Client: Which surface does this antibody Fv cover on its target, the 3-oxoacyl-[acyl-carrier-protein] reductase of Moniliophthora roreri?

The target sequence: MSESGIALVTGAGQGIGRAIAIQLARDGFDVALNDIPLNSDKLNAVCEEVKSIGRKSAMFLGDVSAEEDVKAMVEGVVKEWGELNVMVANAGIAKYAPITESTPPTLPLFYLPRR

The starting binder: VH: EVQLVESGGGLIQPGGSLRLSCAASGLTLDNKYMSWVRQAPGKGLEWVSVIVDEEQINYADSVKGRFTISRDNSKNTLYLQMNSLRAEDTAVYYCARLGFASHSWGQGTLVTVSS VL: DIQMTQSPSSLSASVGDRVTITCQASQDIFKALNWYQQKPGKAPKLLIYDASRLKTGVPSRFSGSGSGTDFTFTISSLQPEDIATYYCQQLYGKKWTFGQGTRLEIK

Computed backbone of the complex, before any changes:
Amino acid sequence: MSESGIALVTGAGQGIGRAIAIQLARDGFDVALNDIPLNSDKLNAVCEEVKSIGRKSAMFLGDVSAEEDVKAMVEGVVKEWGELNVMVANAGIAKYAPITESTPPTLPLFYLPRR
Amino acid sequence: EVQLVESGGGLIQPGGSLRLSCAASGLTLDNKYMSWVRQAPGKGLEWVSVIVDEEQINYADSVKGRFTISRDNSKNTLYLQMNSLRAEDTAVYYCARLGFASHSWGQGTLVTVSS
Amino acid sequence: DIQMTQSPSSLSASVGDRVTITCQASQDIFKALNWYQQKPGKAPKLLIYDASRLKTGVPSRFSGSGSGTDFTFTISSLQPEDIATYYCQQLYGKKWTFGQGTRLEIK
């Protein structure tokens, strides 16, 4: 059972996305991890890292530049884990911290509030 | 609506070369992973190659060293350069966006390698 | 390389029957698996992605389940228009592979 809630991190297989996923796990979140299928091996390594911290984790593959993939991914997390409290769009965090990574074309840069 | 239209197929002798093209509309190929998949007459589907960018390219072992996937973003066109063609390369070649929720295929172009 | 073994290679069933096709991966691919339908002379059509997610517009009689190495595709009540060849495909890592296909006929 998560103490802080359930988070989804996009682009989580490497770089800033990976670092955020690991920190959220240390903060007590169960962490759903997204990347494109080509990065699924790197993403699985992050998944195992989150589990080694003692939190629940799973991969939700998809391309965040495609709205349909994002909707399916969010629906999947909610269906499998019951809720989603925080969504970290890696591109959204880069907008606030002047470093830019991939950006979904149709999704605003934000996270889902806990409520 | 996404449309993928392959061209450049035809009859070629063993050892010859062909370049296939895939013109995309309704989908911007830049920074998107794209694939070639082939199907020999009466046989199953065989994944051939995928490209995300110039540093992230993968090939099936059966074509590695002979085929080169590439993309021209200014023309929104995917290419497959096929060299040292063999009879076993005879197939319909499909251009495909092999996403999850986001997914599309072209109609295919036939390549026949025969003496 | 990850090999996908699909069973059976061909199948005959009656309209209204429950049809089951399986795929086995040579290693853990988690849920990175798609199911396709292909009719003669046509490009493949995605039915199921991520092992169990129904593609928008696909009839609900189609379903998928499984994770890891063992995956199942089901048609709950076979219809005449379901005559096709069905393929699984894994999308884990850098090289993606298809199962050899299952030809489905109605009889």

Consultant: It covers two loops, Ile36 to Asn39 and Leu61 to Ala66, the strand at Met59, and neighbouring helices, one carrying the acidic Glu68 and Asp69. All structures and outcomes here are computed predictions, untested by experiment. Numbering is sequential along each chain. Binder residues are marked heavy or light; the rest are the target's.

Client: Which binds more strongly, light Y92F or the starting design?

Consultant: Neither; they are predicted to be equivalent. Without its hydroxyl, this CDR-L3 ring still rests against Ser40, though it leaves Asp41. The start remains the parent sequence, the design each variant builds on.

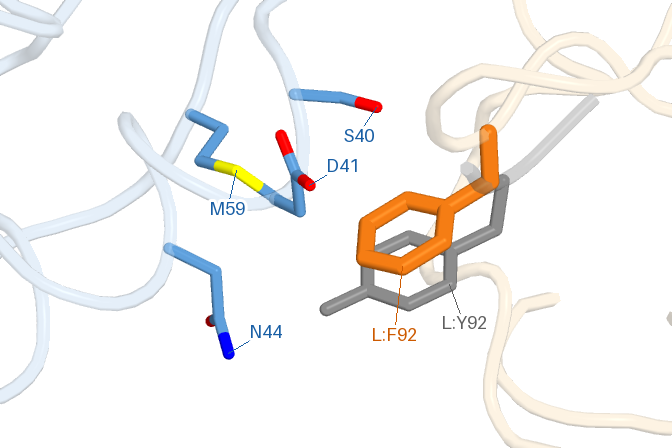
Light Y92F, with the old side chain gray, the new one orange, and target Ser40, Asp41, Asn44 and Met59 blue. Each close-up shows one of several predicted models, with close polar atoms joined by dashes; the discussion ignores those that don't recur across predictions.

Client: How would light K55R change engagement with the target?

Consultant: Predicted engagement is unchanged. The CDR-L2 lysine only grazes Glu68, and arginine finds no lasting partner, so the swap is not kept.

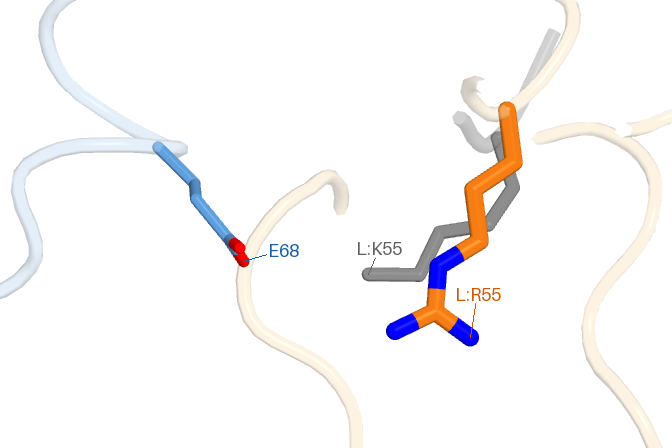
Light K55R beside target Glu68.

Client: How does heavy Y33H stack up against the parent sequence?

Consultant: Behind it in predicted binding. The CDR-H1 tyrosine lies against Ile36, Pro37 and Leu38, whereas histidine meets Pro37 and Asp63. A smaller, more polar ring probably covers that hydrophobic loop less well.

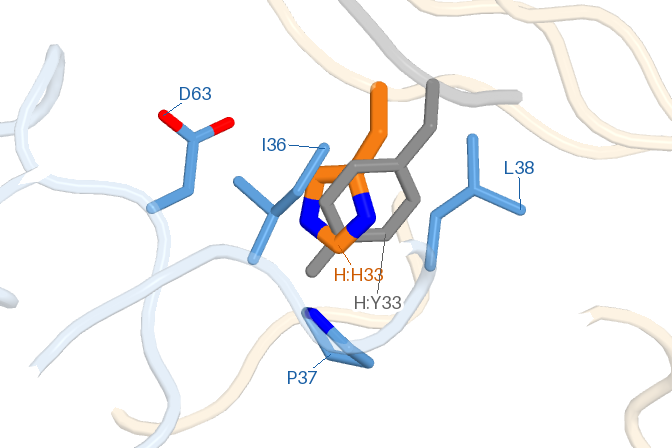
Heavy Y33H with target Ile36, Pro37, Leu38 and Asp63.

Client: Imagine changing only light A32V. How would affinity compare?

Consultant: It is predicted to be higher. Alanine in CDR-L1 scarcely reaches Leu61, while valine settles against it, plausibly filling a hydrophobic gap. This variant becomes the parent sequence.

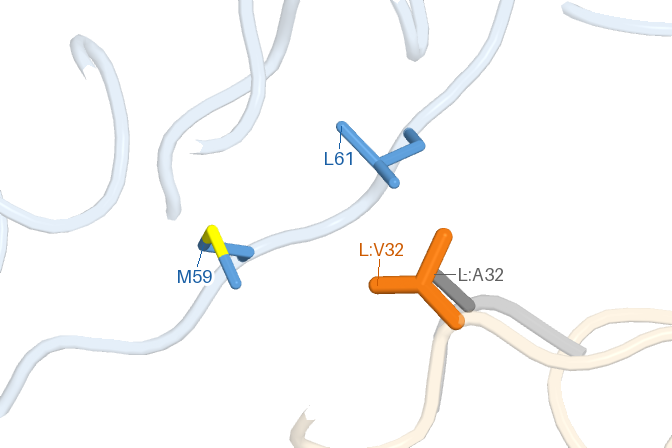
Light A32V with target Met59 and Leu61.

Client: Which binds more strongly, the parent sequence or heavy R97N/S102N with light Y92I/G93I?

Consultant: The parent sequence, by a wide predicted margin. Heavy Asn97 loses arginine's salt bridge to Asp63, and light Ile93 loses glycine's backbone hydrogen bond to Ser40. Light Ile92 bonds to Ser40 and trades Asp41 for Leu61, while heavy Asn102 keeps the backbone bond to Asp69. The lost bonds may matter, but no single swap can be blamed.

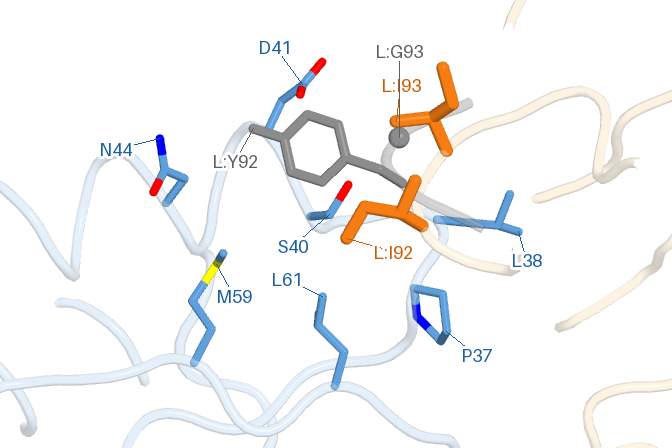
Light Y92I/G93I near target Ser40, Asp41 and Leu61.

Client: What would heavy V50P/D53E/F100V with light L91P do to engagement?

Consultant: It weakens modelled engagement. Heavy Pro50 in CDR-H2 gives up Leu38, and the unchanged heavy Tyr33 and Val52 lose their hold on Pro37 and Leu38, respectively. Heavy Val100 keeps Pro37 and Leu61 and adds Gly62 and Asp69; the other two positions contribute little contact before or after. Poorer coverage of the hydrophobic loop may be the combined cost.

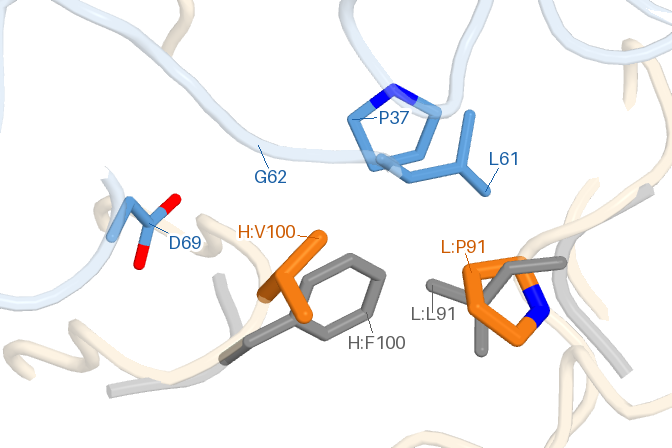
Heavy F100V and light L91P with target Pro37, Leu61, Gly62 and Asp69.

Client: Where does heavy K32Y/D53E/Q56W with light G93Y stand?

Consultant: Far behind in predicted binding. In the parent sequence, light Gly93 bonds to Ser40 through its backbone, heavy Lys32 and Gln56 skim the target, and heavy Asp53 has no stable partner. The variant cannot be placed reliably, so contacts cannot explain the drop.

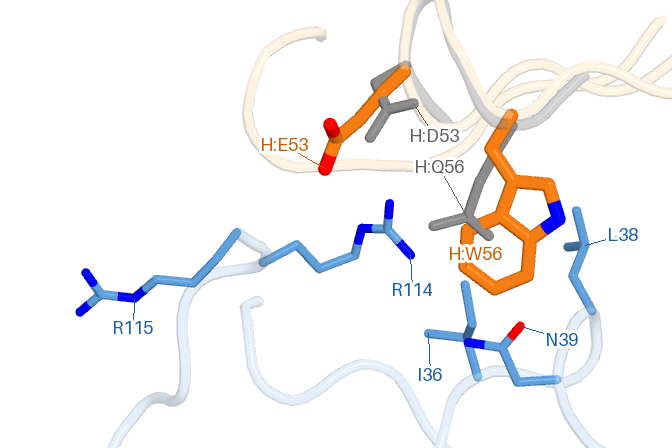
Heavy Q56W/D53E laid onto the parent sequence's pose, near target Ile36, Leu38, Asn39, Arg114 and Arg115.

Client: Suppose the only difference is heavy F100Y. What happens to affinity?

Consultant: Computed affinity rises. This CDR-H3 ring shifts from Pro37 and Leu61 to the helix at Asp69, Ala72 and Met73, with a backbone hydrogen bond to Asp69. Heavy Arg97 also gains a salt bridge to Asp69, although light Gly93 loses its Ser40 bond. Tyrosine may suit this partly polar surface better, and it is carried forward.

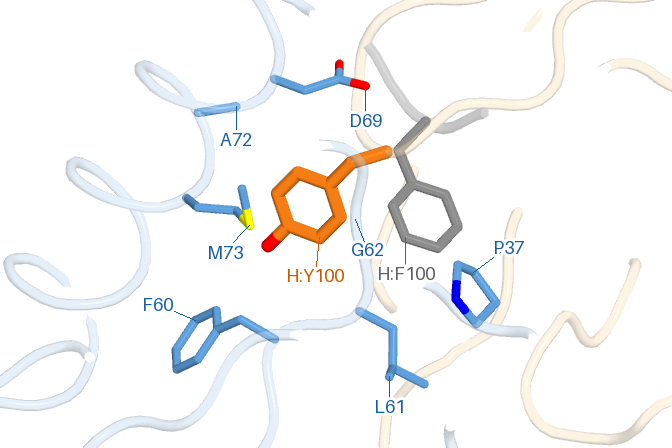
Heavy F100Y among target Pro37, Leu61, Asp69, Ala72 and Met73.

Client: Rank heavy Y100I against that parent sequence.

Consultant: The parent sequence is predicted to bind more strongly. Isoleucine keeps the backbone bond to Asp69 but leaves Ala72 and Met73 for Pro37, Leu61 and Gly62, and heavy Arg97 loses its Asp69 bridge. The branched side chain seems a poor substitute for tyrosine's reach.

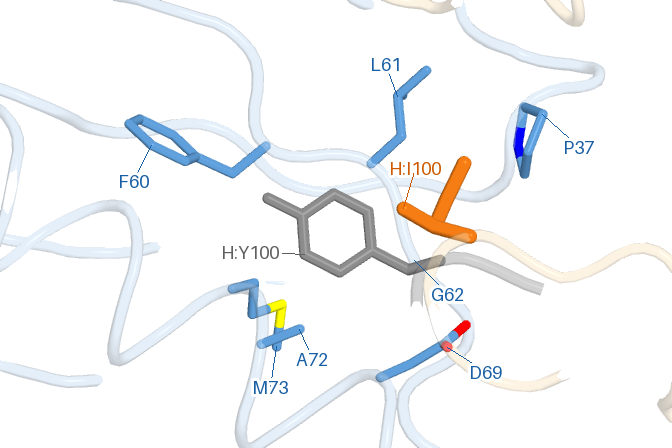
Heavy Y100I among target Pro37, Leu61, Gly62, Asp69, Ala72 and Met73.

Client: How would heavy A101V with light R53F/Y92F/W96S alter engagement?

Consultant: It strengthens predicted engagement. Heavy Val101 adds packing against Glu68 and Ala72. Light Phe53 in CDR-L2 lies along Gly76, Lys79 and Glu80, giving up arginine's bonds to Ala72 and Glu75 but also its likely repulsion from Lys79. Light Phe92 adds Leu61, while light Ser96 abandons tryptophan's contacts with Pro37 and Leu38. The credit belongs to the set, and all four join the parent sequence.

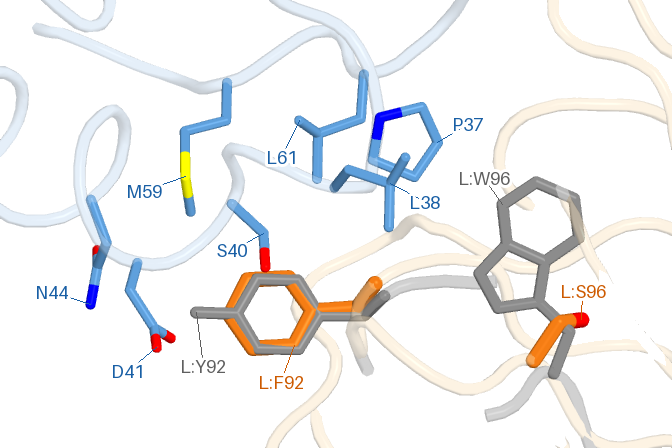
Light Y92F/W96S with target Pro37, Leu38, Ser40, Met59 and Leu61.

Client: How does heavy Y33F measure up?

Consultant: Roughly level in predicted binding. Both rings touch Pro37 and Asp63, and the hydrogen bond to Asp63 uses the backbone, so the hydroxyl appears dispensable. Tyrosine stays.

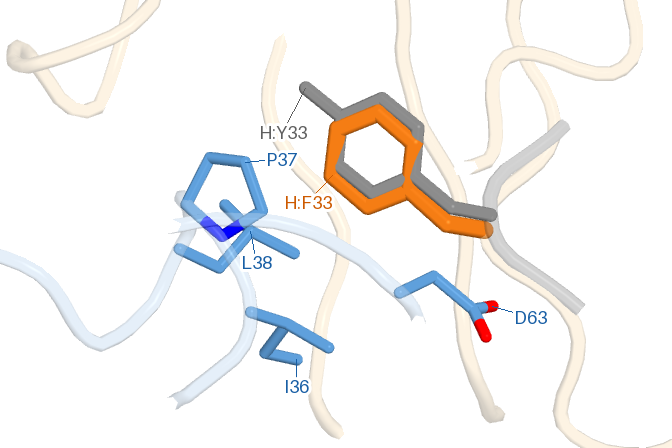
Heavy Y33F with target Ile36, Pro37, Leu38 and Asp63.

Client: Picture heavy D53N/Q56N/V101A with light F92Y. How would its affinity compare?

Consultant: It is expected to be comparable. Heavy Ala101 loses packing against Glu68 and Ala72, heavy Asn56 picks up Ile36, heavy Asn53 stays out of contact, and light Tyr92 keeps the same partners. Gains and losses may cancel, and the parent sequence stands.

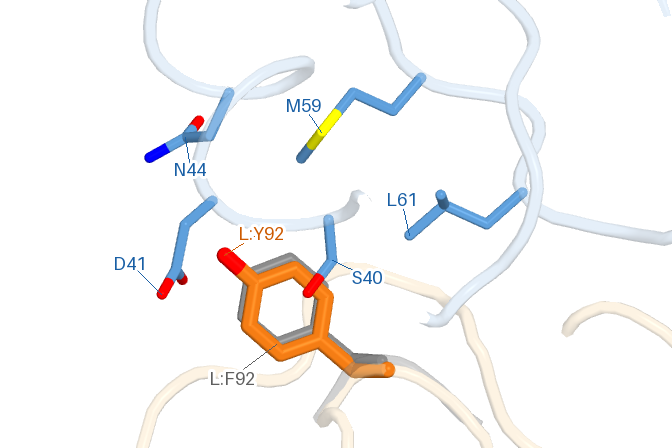
Light F92Y with target Ser40, Asp41, Asn44, Met59 and Leu61.

Client: Which is stronger, heavy R97K or the parent sequence?

Consultant: They look equivalent in the predictions. Lysine keeps the Asp69 salt bridge but loses Asp63 and Ser65, suggesting that a positive charge near this acidic patch does most of the work. Arginine is retained.

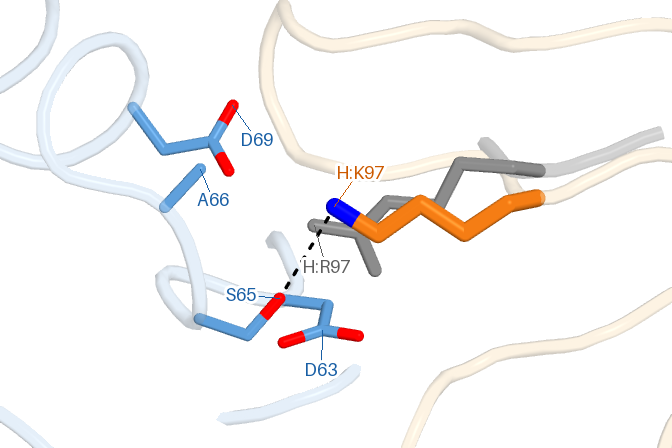
Heavy R97K with target Asp63, Ser65, Ala66 and Asp69.

Client: How would heavy G99L affect engagement?

Consultant: It greatly weakens predicted engagement. Glycine only brushes Asp63 and Asp69. Leucine adds contact with Pro37, Gly62 and Asp63, but neighbouring heavy Tyr100 loses its backbone bonds to both aspartates. The added bulk probably pushes CDR-H3 out of position.

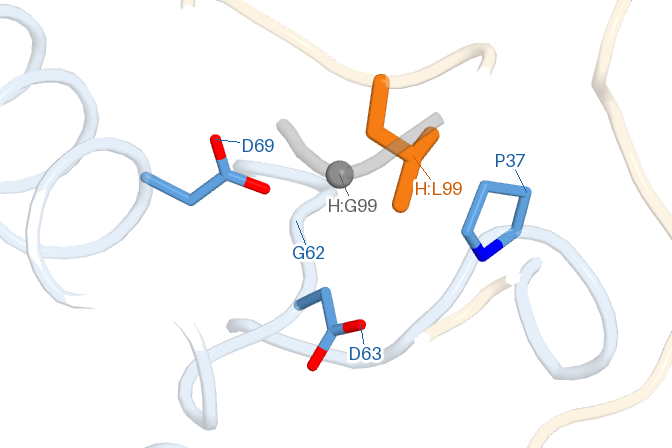
Heavy G99L with target Pro37, Gly62, Asp63 and Asp69.

Client: How does light F92Y alone stack up?

Consultant: About level in modelled binding. Either ring lies against Ser40, Met59 and Leu61, with the same backbone bond to Ser40, so phenylalanine stays.

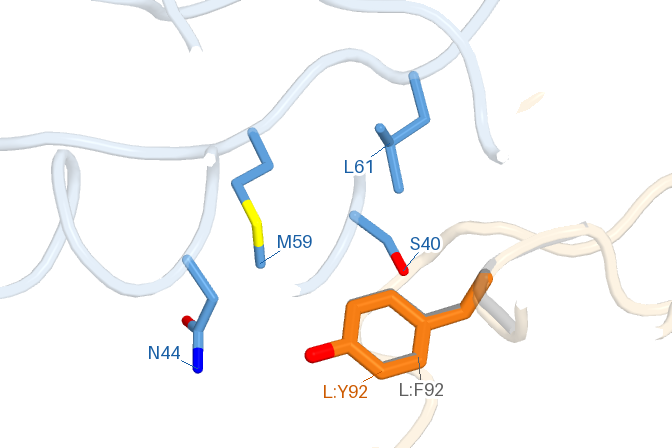
Light F92Y with target Ser40, Asn44, Met59 and Leu61.

Client: Imagine a variant differing only by heavy G99D. What of its affinity?

Consultant: It is predicted to be far lower. No dependable bound arrangement emerges, so there are no new contacts to read. Adding a side chain and a negative charge beside Asp63 and Asp69 plausibly brings both crowding and repulsion.

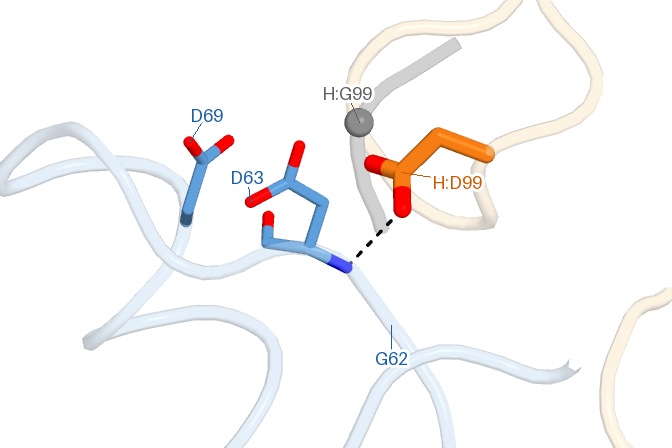
Heavy G99D with target Gly62, Asp63 and Asp69.

Client: Which design comes out best overall?

Consultant: The one carrying heavy F100Y/A101V and light A32V/R53F/Y92F/W96S. It is predicted to bind far better than the start, with a confidently modelled interface.

Its sequence: VH: EVQLVESGGGLIQPGGSLRLSCAASGLTLDNKYMSWVRQAPGKGLEWVSVIVDEEQINYADSVKGRFTISRDNSKNTLYLQMNSLRAEDTAVYYCARLGYVSHSWGQGTLVTVSS VL: DIQMTQSPSSLSASVGDRVTITCQASQDIFKVLNWYQQKPGKAPKLLIYDASFLKTGVPSRFSGSGSGTDFTFTISSLQPEDIATYYCQQLFGKKSTFGQGTRLEIK

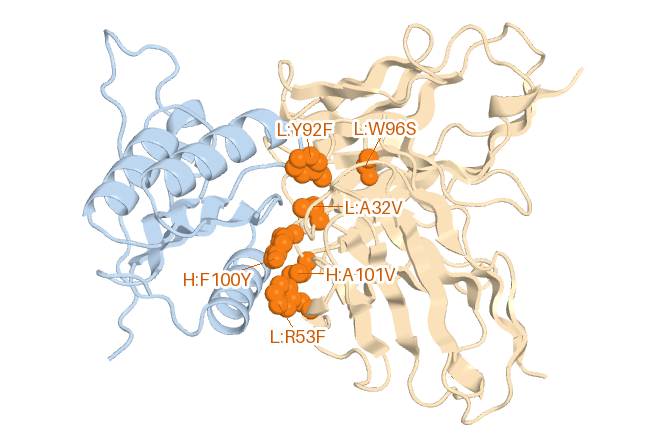
The whole final complex, with the target pale blue, the binder pale orange, and side chains that differ from the start as orange spheres.

Client: So what does this target want from a binder?

Consultant: The predictions favor a CDR-H3 fitted closely to Asp63 and Asp69: a positive side chain at heavy 97, glycine at heavy 99, and tyrosine at heavy 100 reaching Ala72 and Met73, secured by backbone hydrogen bonds. Around it, they favor tyrosine or phenylalanine at heavy 33 over Pro37 and at light 92 beside Ser40, plus valine at light 32 against Leu61. Heavy Val101 and light Phe53 fit along the helix, though their support comes only from a combined variant.

They disfavor bulk or negative charge at heavy 99, histidine at heavy 33, and isoleucine in place of heavy Tyr100. Large residues at light 93 also warrant caution, though they appear only alongside other swaps. Extra packing is unlikely to pay if it costs CDR-H3 its backbone bonds to the two aspartates.